The target was a carboxymuconolactone decarboxylase family protein from Streptomycetaceae: MTSPSPAPTGTGSGTNADADAPRLDPTASVDAMRALAELTQVAGQDLPPALTELVSLHVSRLNGCAYCTGLHHEGALAAGQSAAKLTRLDSWEDSSDFTPTERAALALAEHLTRPTGGAVPAPVRAEAVRRLGDRSANRLVWTIATTNAWNRVGVAAAVAR

We began with this 63-residue minibinder: MKLFKEYLKIFLKNPDLIKEIIKNNEILEKQFDKVIKGEAKKEEIKEFLYSIRHILFILELMN

Here is the predicted structure of the unmutated complex.
Amino acid sequence: MTSPSPAPTGTGSGTNADADAPRLDPTASVDAMRALAELTQVAGQDLPPALTELVSLHVSRLNGCAYCTGLHHEGALAAGQSAAKLTRLDSWEDSSDFTPTERAALALAEHLTRPTGGAVPAPVRAEAVRRLGDRSANRLVWTIATTNAWNRVGVAAAVAR
Amino acid sequence: MKLFKEYLKIFLKNPDLIKEIIKNNEILEKQFDKVIKGEAKKEEIKEFLYSIRHILFILELMN
């Protein structure tokens, strides 16, 4: 009596590879979640919420985190940003709706989120410091880094639709 | 405002895990305790849920 080769894994229940794949679960590492939550609280300190939510919204859109995008869109509206202005965020460079400070912050956020393999260009760093001041520009770096981290954690937790 | 009900639902389904994640954060622990004890006003609940909204969204994605 001979056993045939194992049947293809596509017969019967449990053959859908996407449905059978294990989930990534960031909450399984409570210590990491705690550390990131603590950084989030610190990172936003001393910056205007209207600015940080706008920047975090842009970062979340660049990273393709749909839930994070919704979260920061609502946060930006709650902080006083207008819906009309937010519709122009993907093309902020071509819009007069963004203040020089917001433009400096958005430029910094793009370079920190999608680096082209090097340091942030000196003009971008200089403009951020000029518009925000040294302390706030450096605080904004942490806001951007923290948003990127939550975007990665959120993409990891998401499941295909 | 419509996210307040969603945030509250997620919080109420996961109070023990949220408590562990915010452990040793004195401000969040005090807010958590006030909410759980029924001592928080509506605006205080909104402030707390907003403060932990990143935790809440990960928990929602896992559910």

Consider the site first. The target offered a largely hydrophobic surface, including M33, A37, Y67, L71, W150, V153 and A157, along with the charged residues R23, R34, E53 and E74. The binder met it mainly through helix 4.

All structures and binding effects here were predicted by computer, and none was measured in a laboratory. Each variant made swaps in the binder and was compared with the baseline, the best design up to that point.

## Variant 1

R53H and M62V came first. Binder R53 had formed a salt bridge with target E53, while M62 lay against target R23, L24, D25 and A157. The variant underperformed badly in silico. Histidine lost the bridge and valine reached only D25, so either shorter side chain could have been responsible.

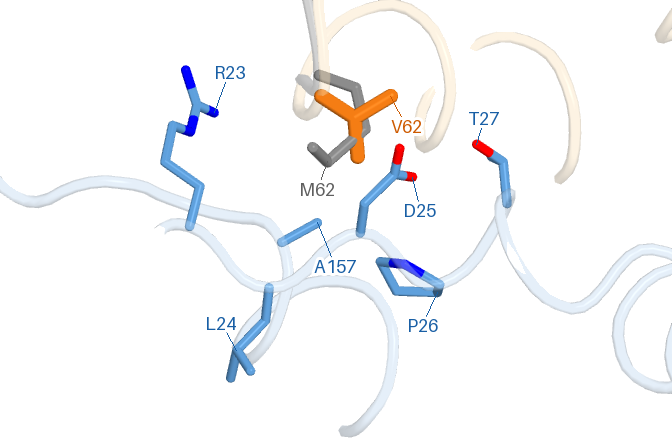
M62V beside target R23, D25 and A157, with the old side chain gray, the new one orange and target residues blue. In every panel, a dashed line is a polar contact in that particular model; a bond that most other predictions lack is treated as absent in the text.

## Variant 2

Next came I55M, at a contact with target A37, and F57L, at a ring touching target Y67, C68, L71 and G154. The pair was predicted to be harmless, but was not kept. Methionine only grazed the target, while leucine held all but G154, suggesting that the ring was dispensable.

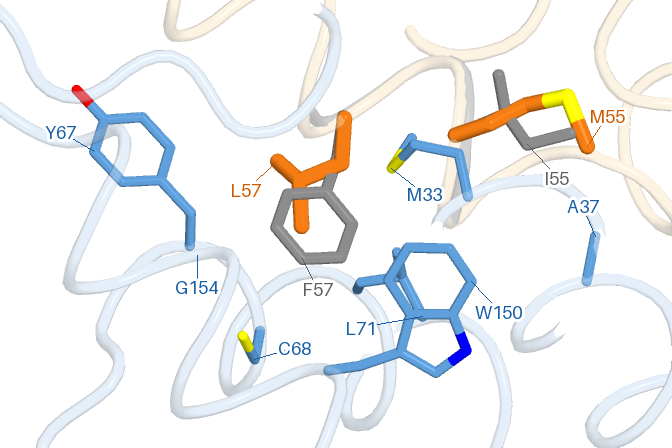
F57L and I55M near target A37, Y67, C68 and L71.

## Variant 3

Y7F and E60I changed marginal contacts, while E20M and R53Y replaced the salt-bridge partners of target R34 and E53. Together they were predicted to be very harmful. The binder could not be placed reliably, so the loss of both charge pairs is only a possible cause.

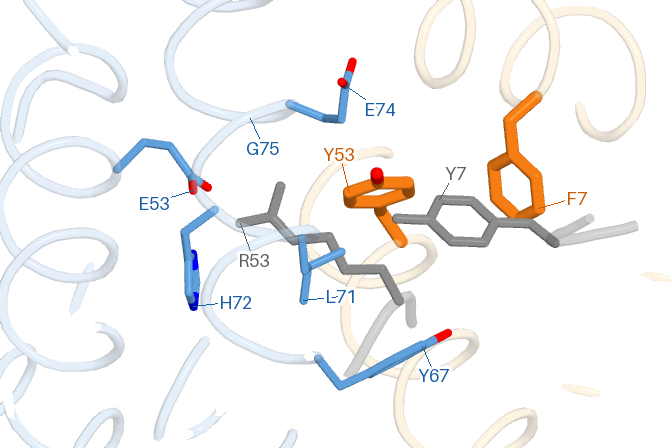
R53Y and Y7F near target E53, L71 and E74.

## Variant 4

Y7Q, E20Y and R53K revisited three of those positions, and I58F replaced a residue nestled against target P26, M33, W150 and V153. In silico, this underperformed severely. No dependable binding arrangement emerged to show which swap mattered.

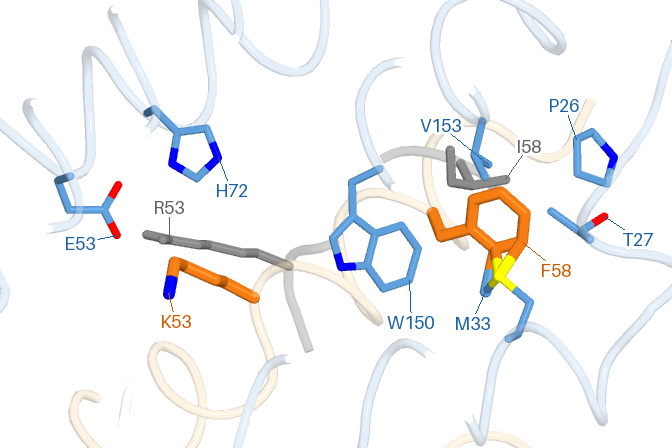
I58F and R53K with target M33, E53, W150 and V153.

## Variant 5

Here R53K, at the bridge to target E53, came with just K23F, in a loop skimming target R34. The combination was predicted to be very harmful, and the binder's placement was uncertain. Lysine may be a poor substitute for arginine's broad hydrogen-bonding group, though the loop swap could equally have been to blame.

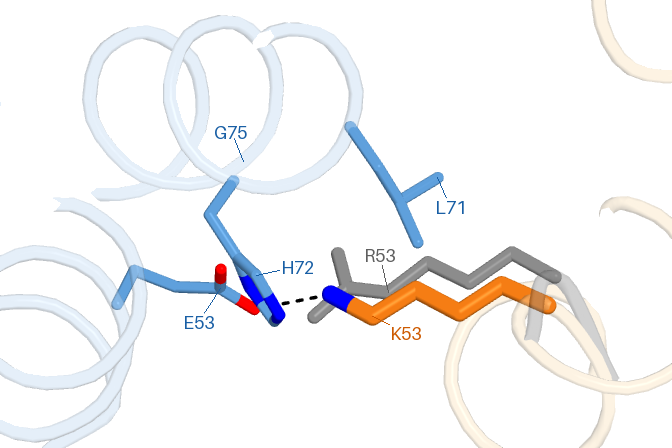
R53K beside target E53, L71 and H72.

## Variant 6

L3I altered a contact with target E74, and L61F a side chain resting on target G154 and A157. The variant underperformed in silico. I3 still met E74, while F61 reached target Y67 and A158 but left G154. Perhaps the rigid ring fitted less closely over that glycine.

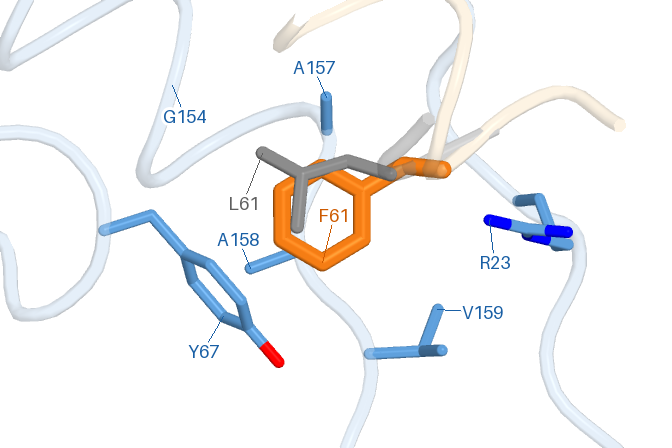
L61F near target Y67, G154, A157 and A158.

## Variant 7

L3A, E20R and R53E changed the partners of target E74, R34 and E53, and I58V trimmed a hydrophobic contact near target W150. They were predicted to be harmful. A3 lost contact, V58 lost target P26, and binder Y50 lost its hydrogen bond to target E53. That glutamate now faced the binder's own E53, plausibly repelling it.

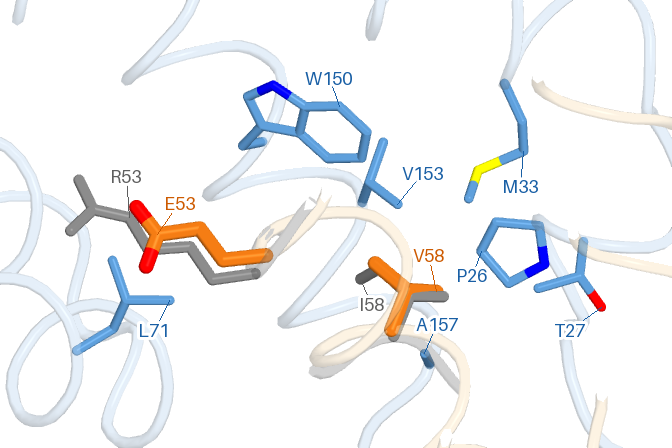
I58V and R53E with target M33, L71, W150 and V153.

## Variant 8

I27L changed a residue brushing target Q41, and Y50I replaced the tyrosine hydrogen-bonded to target E53. In silico the variant ran about level with the baseline, which stayed. Neither new residue held a steady contact, so that hydrogen bond appeared optional.

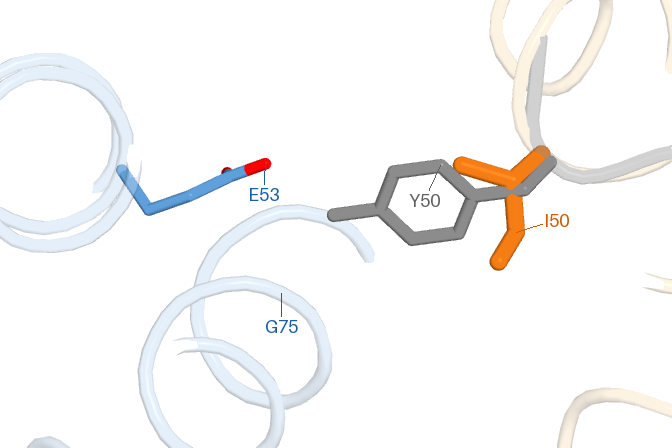
Y50I near target E53 and G75.

## Variant 9

L3F changed the contact with target E74. With it came L17K, L28W and E60D, at residues that only grazed target T27, Q41 and Y67, respectively. This variant outperformed the baseline in silico and replaced it.

F3 added target A78, K17 hydrogen-bonded to the backbone of T27, and D60 to Y67. W28 spread across target A37, E38 and Q41, as tryptophan's broad ring can. Filling out marginal contacts probably helped, although no swap was isolated.

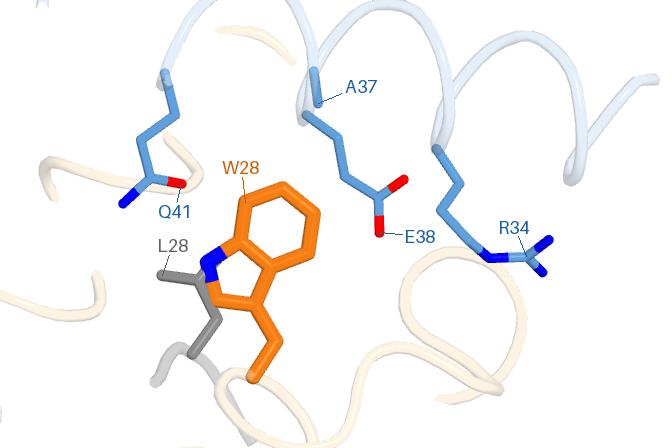
L28W against target A37, E38 and Q41.

## Variant 10

K17E reversed the charge beside target T27, and M62A shortened a side chain touching target R23, D25 and A157. The pair was predicted to be harmful. Glutamate could not donate lysine's hydrogen bond and lost contact, while alanine made only a backbone hydrogen bond to R23. Both losses may have counted.

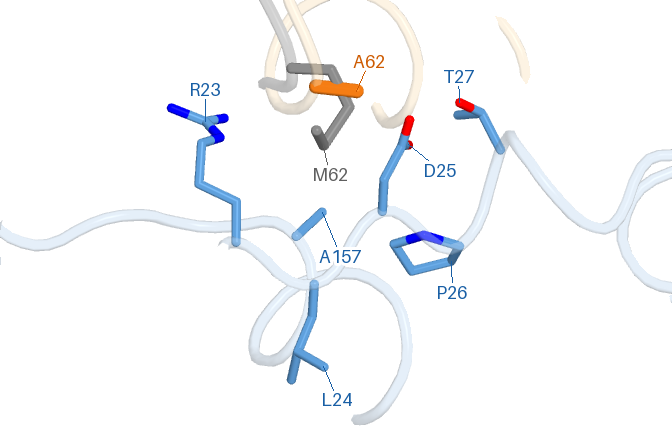
M62A beside target R23, D25 and A157.

## Variant 11

Now take four swaps along helix 4: H54G, F57N, L61I and M62L. H54 had leaned on target W150, F57 on target Y67 and L71, and the other two on the surface around target A157. The set was predicted to be helpful and became the baseline.

G54 scarcely met W150, N57 hydrogen-bonded to Y67, and I61 kept leucine's partners. L62 gained target T27 and a backbone hydrogen bond to target R23. A better-seated helix end may have outweighed the loss of two rings.

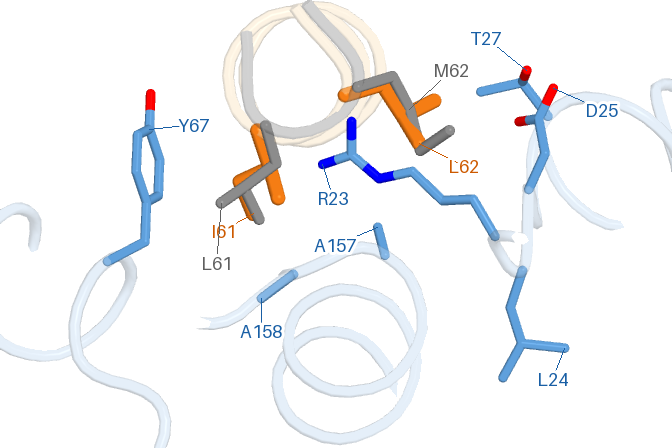
L61I and M62L among target R23, T27, Y67 and A157.

## Variant 12

K17R and E20D changed contacts with target T27 and V30, while I61F and L62M changed the pair whose backbones bonded to target R23. The variant underperformed heavily in silico. Both bonds to R23 disappeared, D20 hardly reached V30, and F61 again missed target G154. The ring may have unseated the helix end.

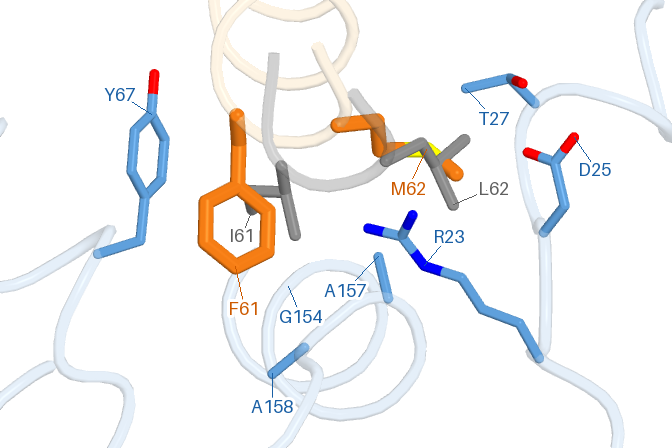
I61F and L62M near target R23, G154 and A157.

## Variant 13

K17R returned with I22T, I55Y and I61L. The old residues had touched target T27, R34 (faintly), A37 and the G154 region, respectively. These swaps were predicted to be very harmful. L61 kept the same partners, but R17 no longer bonded to the backbone of T27, and Y55 met target T27 and M33 instead of A37. Tyrosine's bulk and the altered hydrogen bond were both suspects.

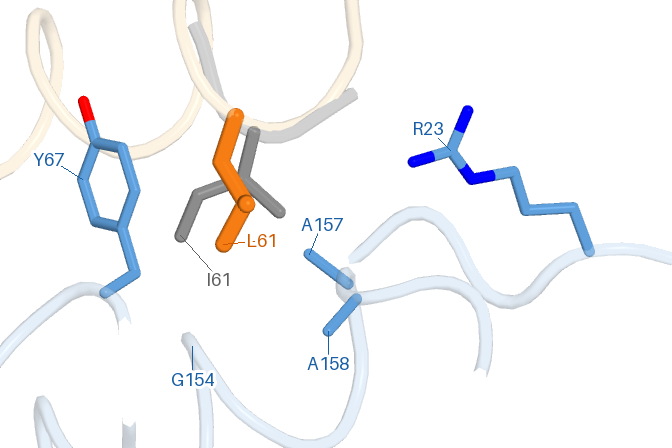
I61L beside target Y67, G154, A157 and A158.

## Variant 14

This variant combined Y7E, I21A, N25I and I61V. Y7 had skimmed target L71, I21 had covered target T27, V30, M33 and R34, N25 had hydrogen-bonded to target E38, and I61 had sat over target G154. It underperformed by a wide margin in silico, with no trustworthy placement. Shrinking two hydrophobic anchors was one plausible cause.

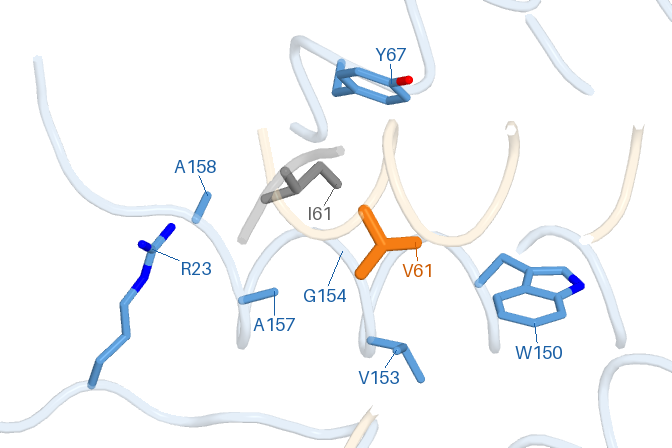
I61V, laid onto the earlier design's pose, near target Y67, G154 and A157.

## Variant 15

Y7L and S51A altered residues in glancing contact with target L71 and Q41. The pair outperformed the baseline in silico and was carried forward. Both new residues remained peripheral, so their own contacts did not explain the gain. The effect may have been indirect, since binder K2, F3 and Y50 picked up target E74, A78 and E53, respectively.

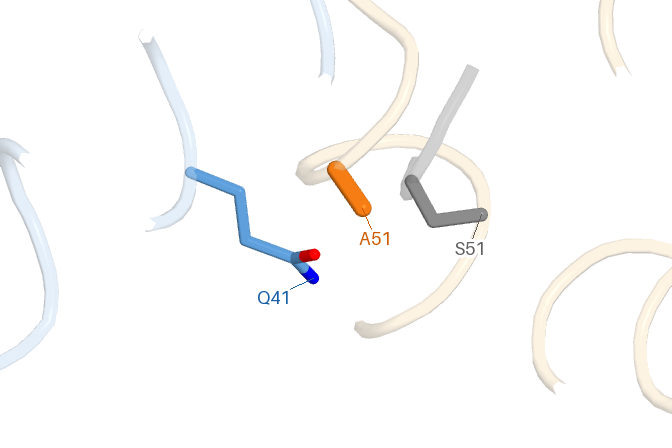
S51A beside target Q41.

## Variant 16

K23Y replaced a residue whose backbone bonded to target R34, and L62Q a leucine lying against target R23, D25, T27 and A157. They were predicted to be very harmful, and the complex could not be modelled with confidence. A polar amide may have suited leucine's place poorly, but this was also the second poor result involving a ring at binder position 23.

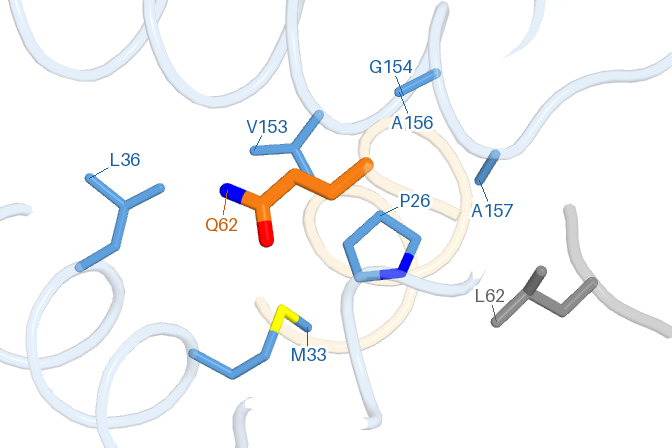
L62Q, laid onto the earlier design's pose, near target P26, M33, V153 and A157.

## Variant 17

I61L and L62M restored the starting residues at the contacts around target R23 and A157. This was predicted to be harmless, and the baseline stood. Both backbone bonds to R23 survived, as did most of the packing. That suggests the swaps at 54 and 57 mattered in variant 11, and that I61L was not the main problem in variant 13.

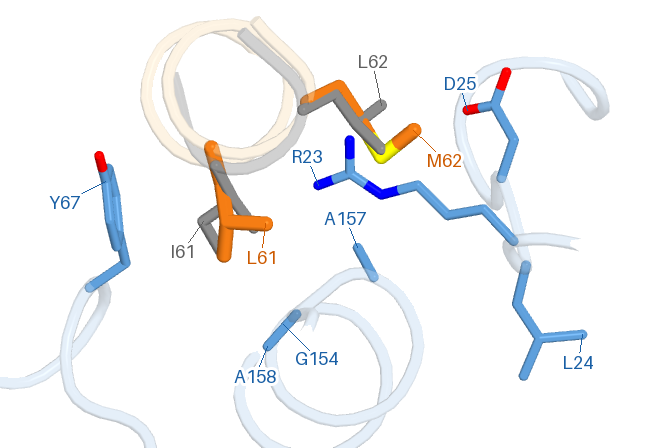
I61L and L62M among target R23, D25, Y67 and A157.

## Variant 18

K2L, F3L, K23Q and I58L came together. K2 had bridged to target E74, F3 had covered target L71, E74, G75 and A78, K23 had bonded to target R34, and I58 had met target M33, W150 and V153. The variant underperformed in silico. Q23 kept the backbone bond, but the salt bridge vanished, L3 held only E74, and L58 traded W150 for target P26 and T27. Any of these losses could have contributed.

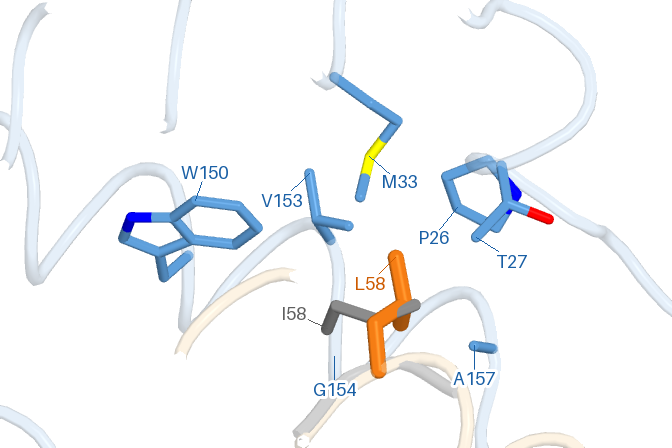
I58L near target P26, T27, M33 and W150.

## The resulting design

The best design overall was variant 15, which far outperformed the start in silico, with a confidently predicted interface. It carried L3F, Y7L, L17K, L28W, S51A, H54G, F57N, E60D, L61I and M62L.

Its sequence was: MKFFKELLKIFLKNPDKIKEIIKNNEIWEKQFDKVIKGEAKKEEIKEFLYAIRGILNILDILN

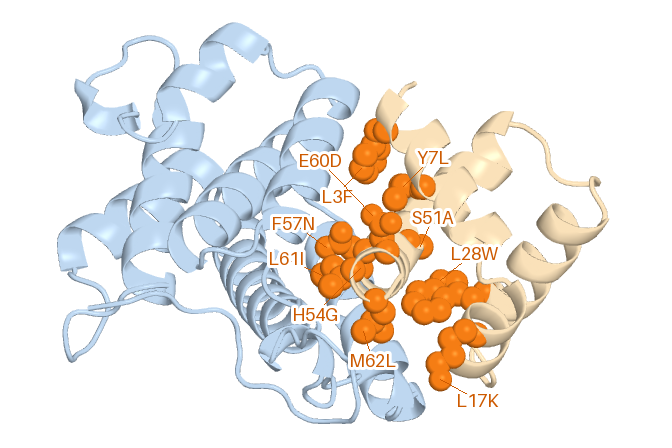
The final complex, with the target pale blue, the binder pale orange and side chains that differ from the start as orange spheres.

So what did this target want? On binder helix 4, the predictions favored arginine at 53 opposite target E53, isoleucine at 58 against target M33, W150 and V153, isoleucine or leucine at 61, and leucine or methionine at 62. Positions 50 and 57 did not appear to need their rings.

Around that helix, they favored aromatic residues at binder 3 and 28, lysine at 2 and 17 for target E74 and the T27 backbone, and isoleucine at 21 against target V30 and M33.

The cautions are less certain, because swaps always came in groups. The predictions went against every variant that replaced binder R53, I58 or K17, put an aromatic ring at 23, 55 or 61, or made 62 small or polar.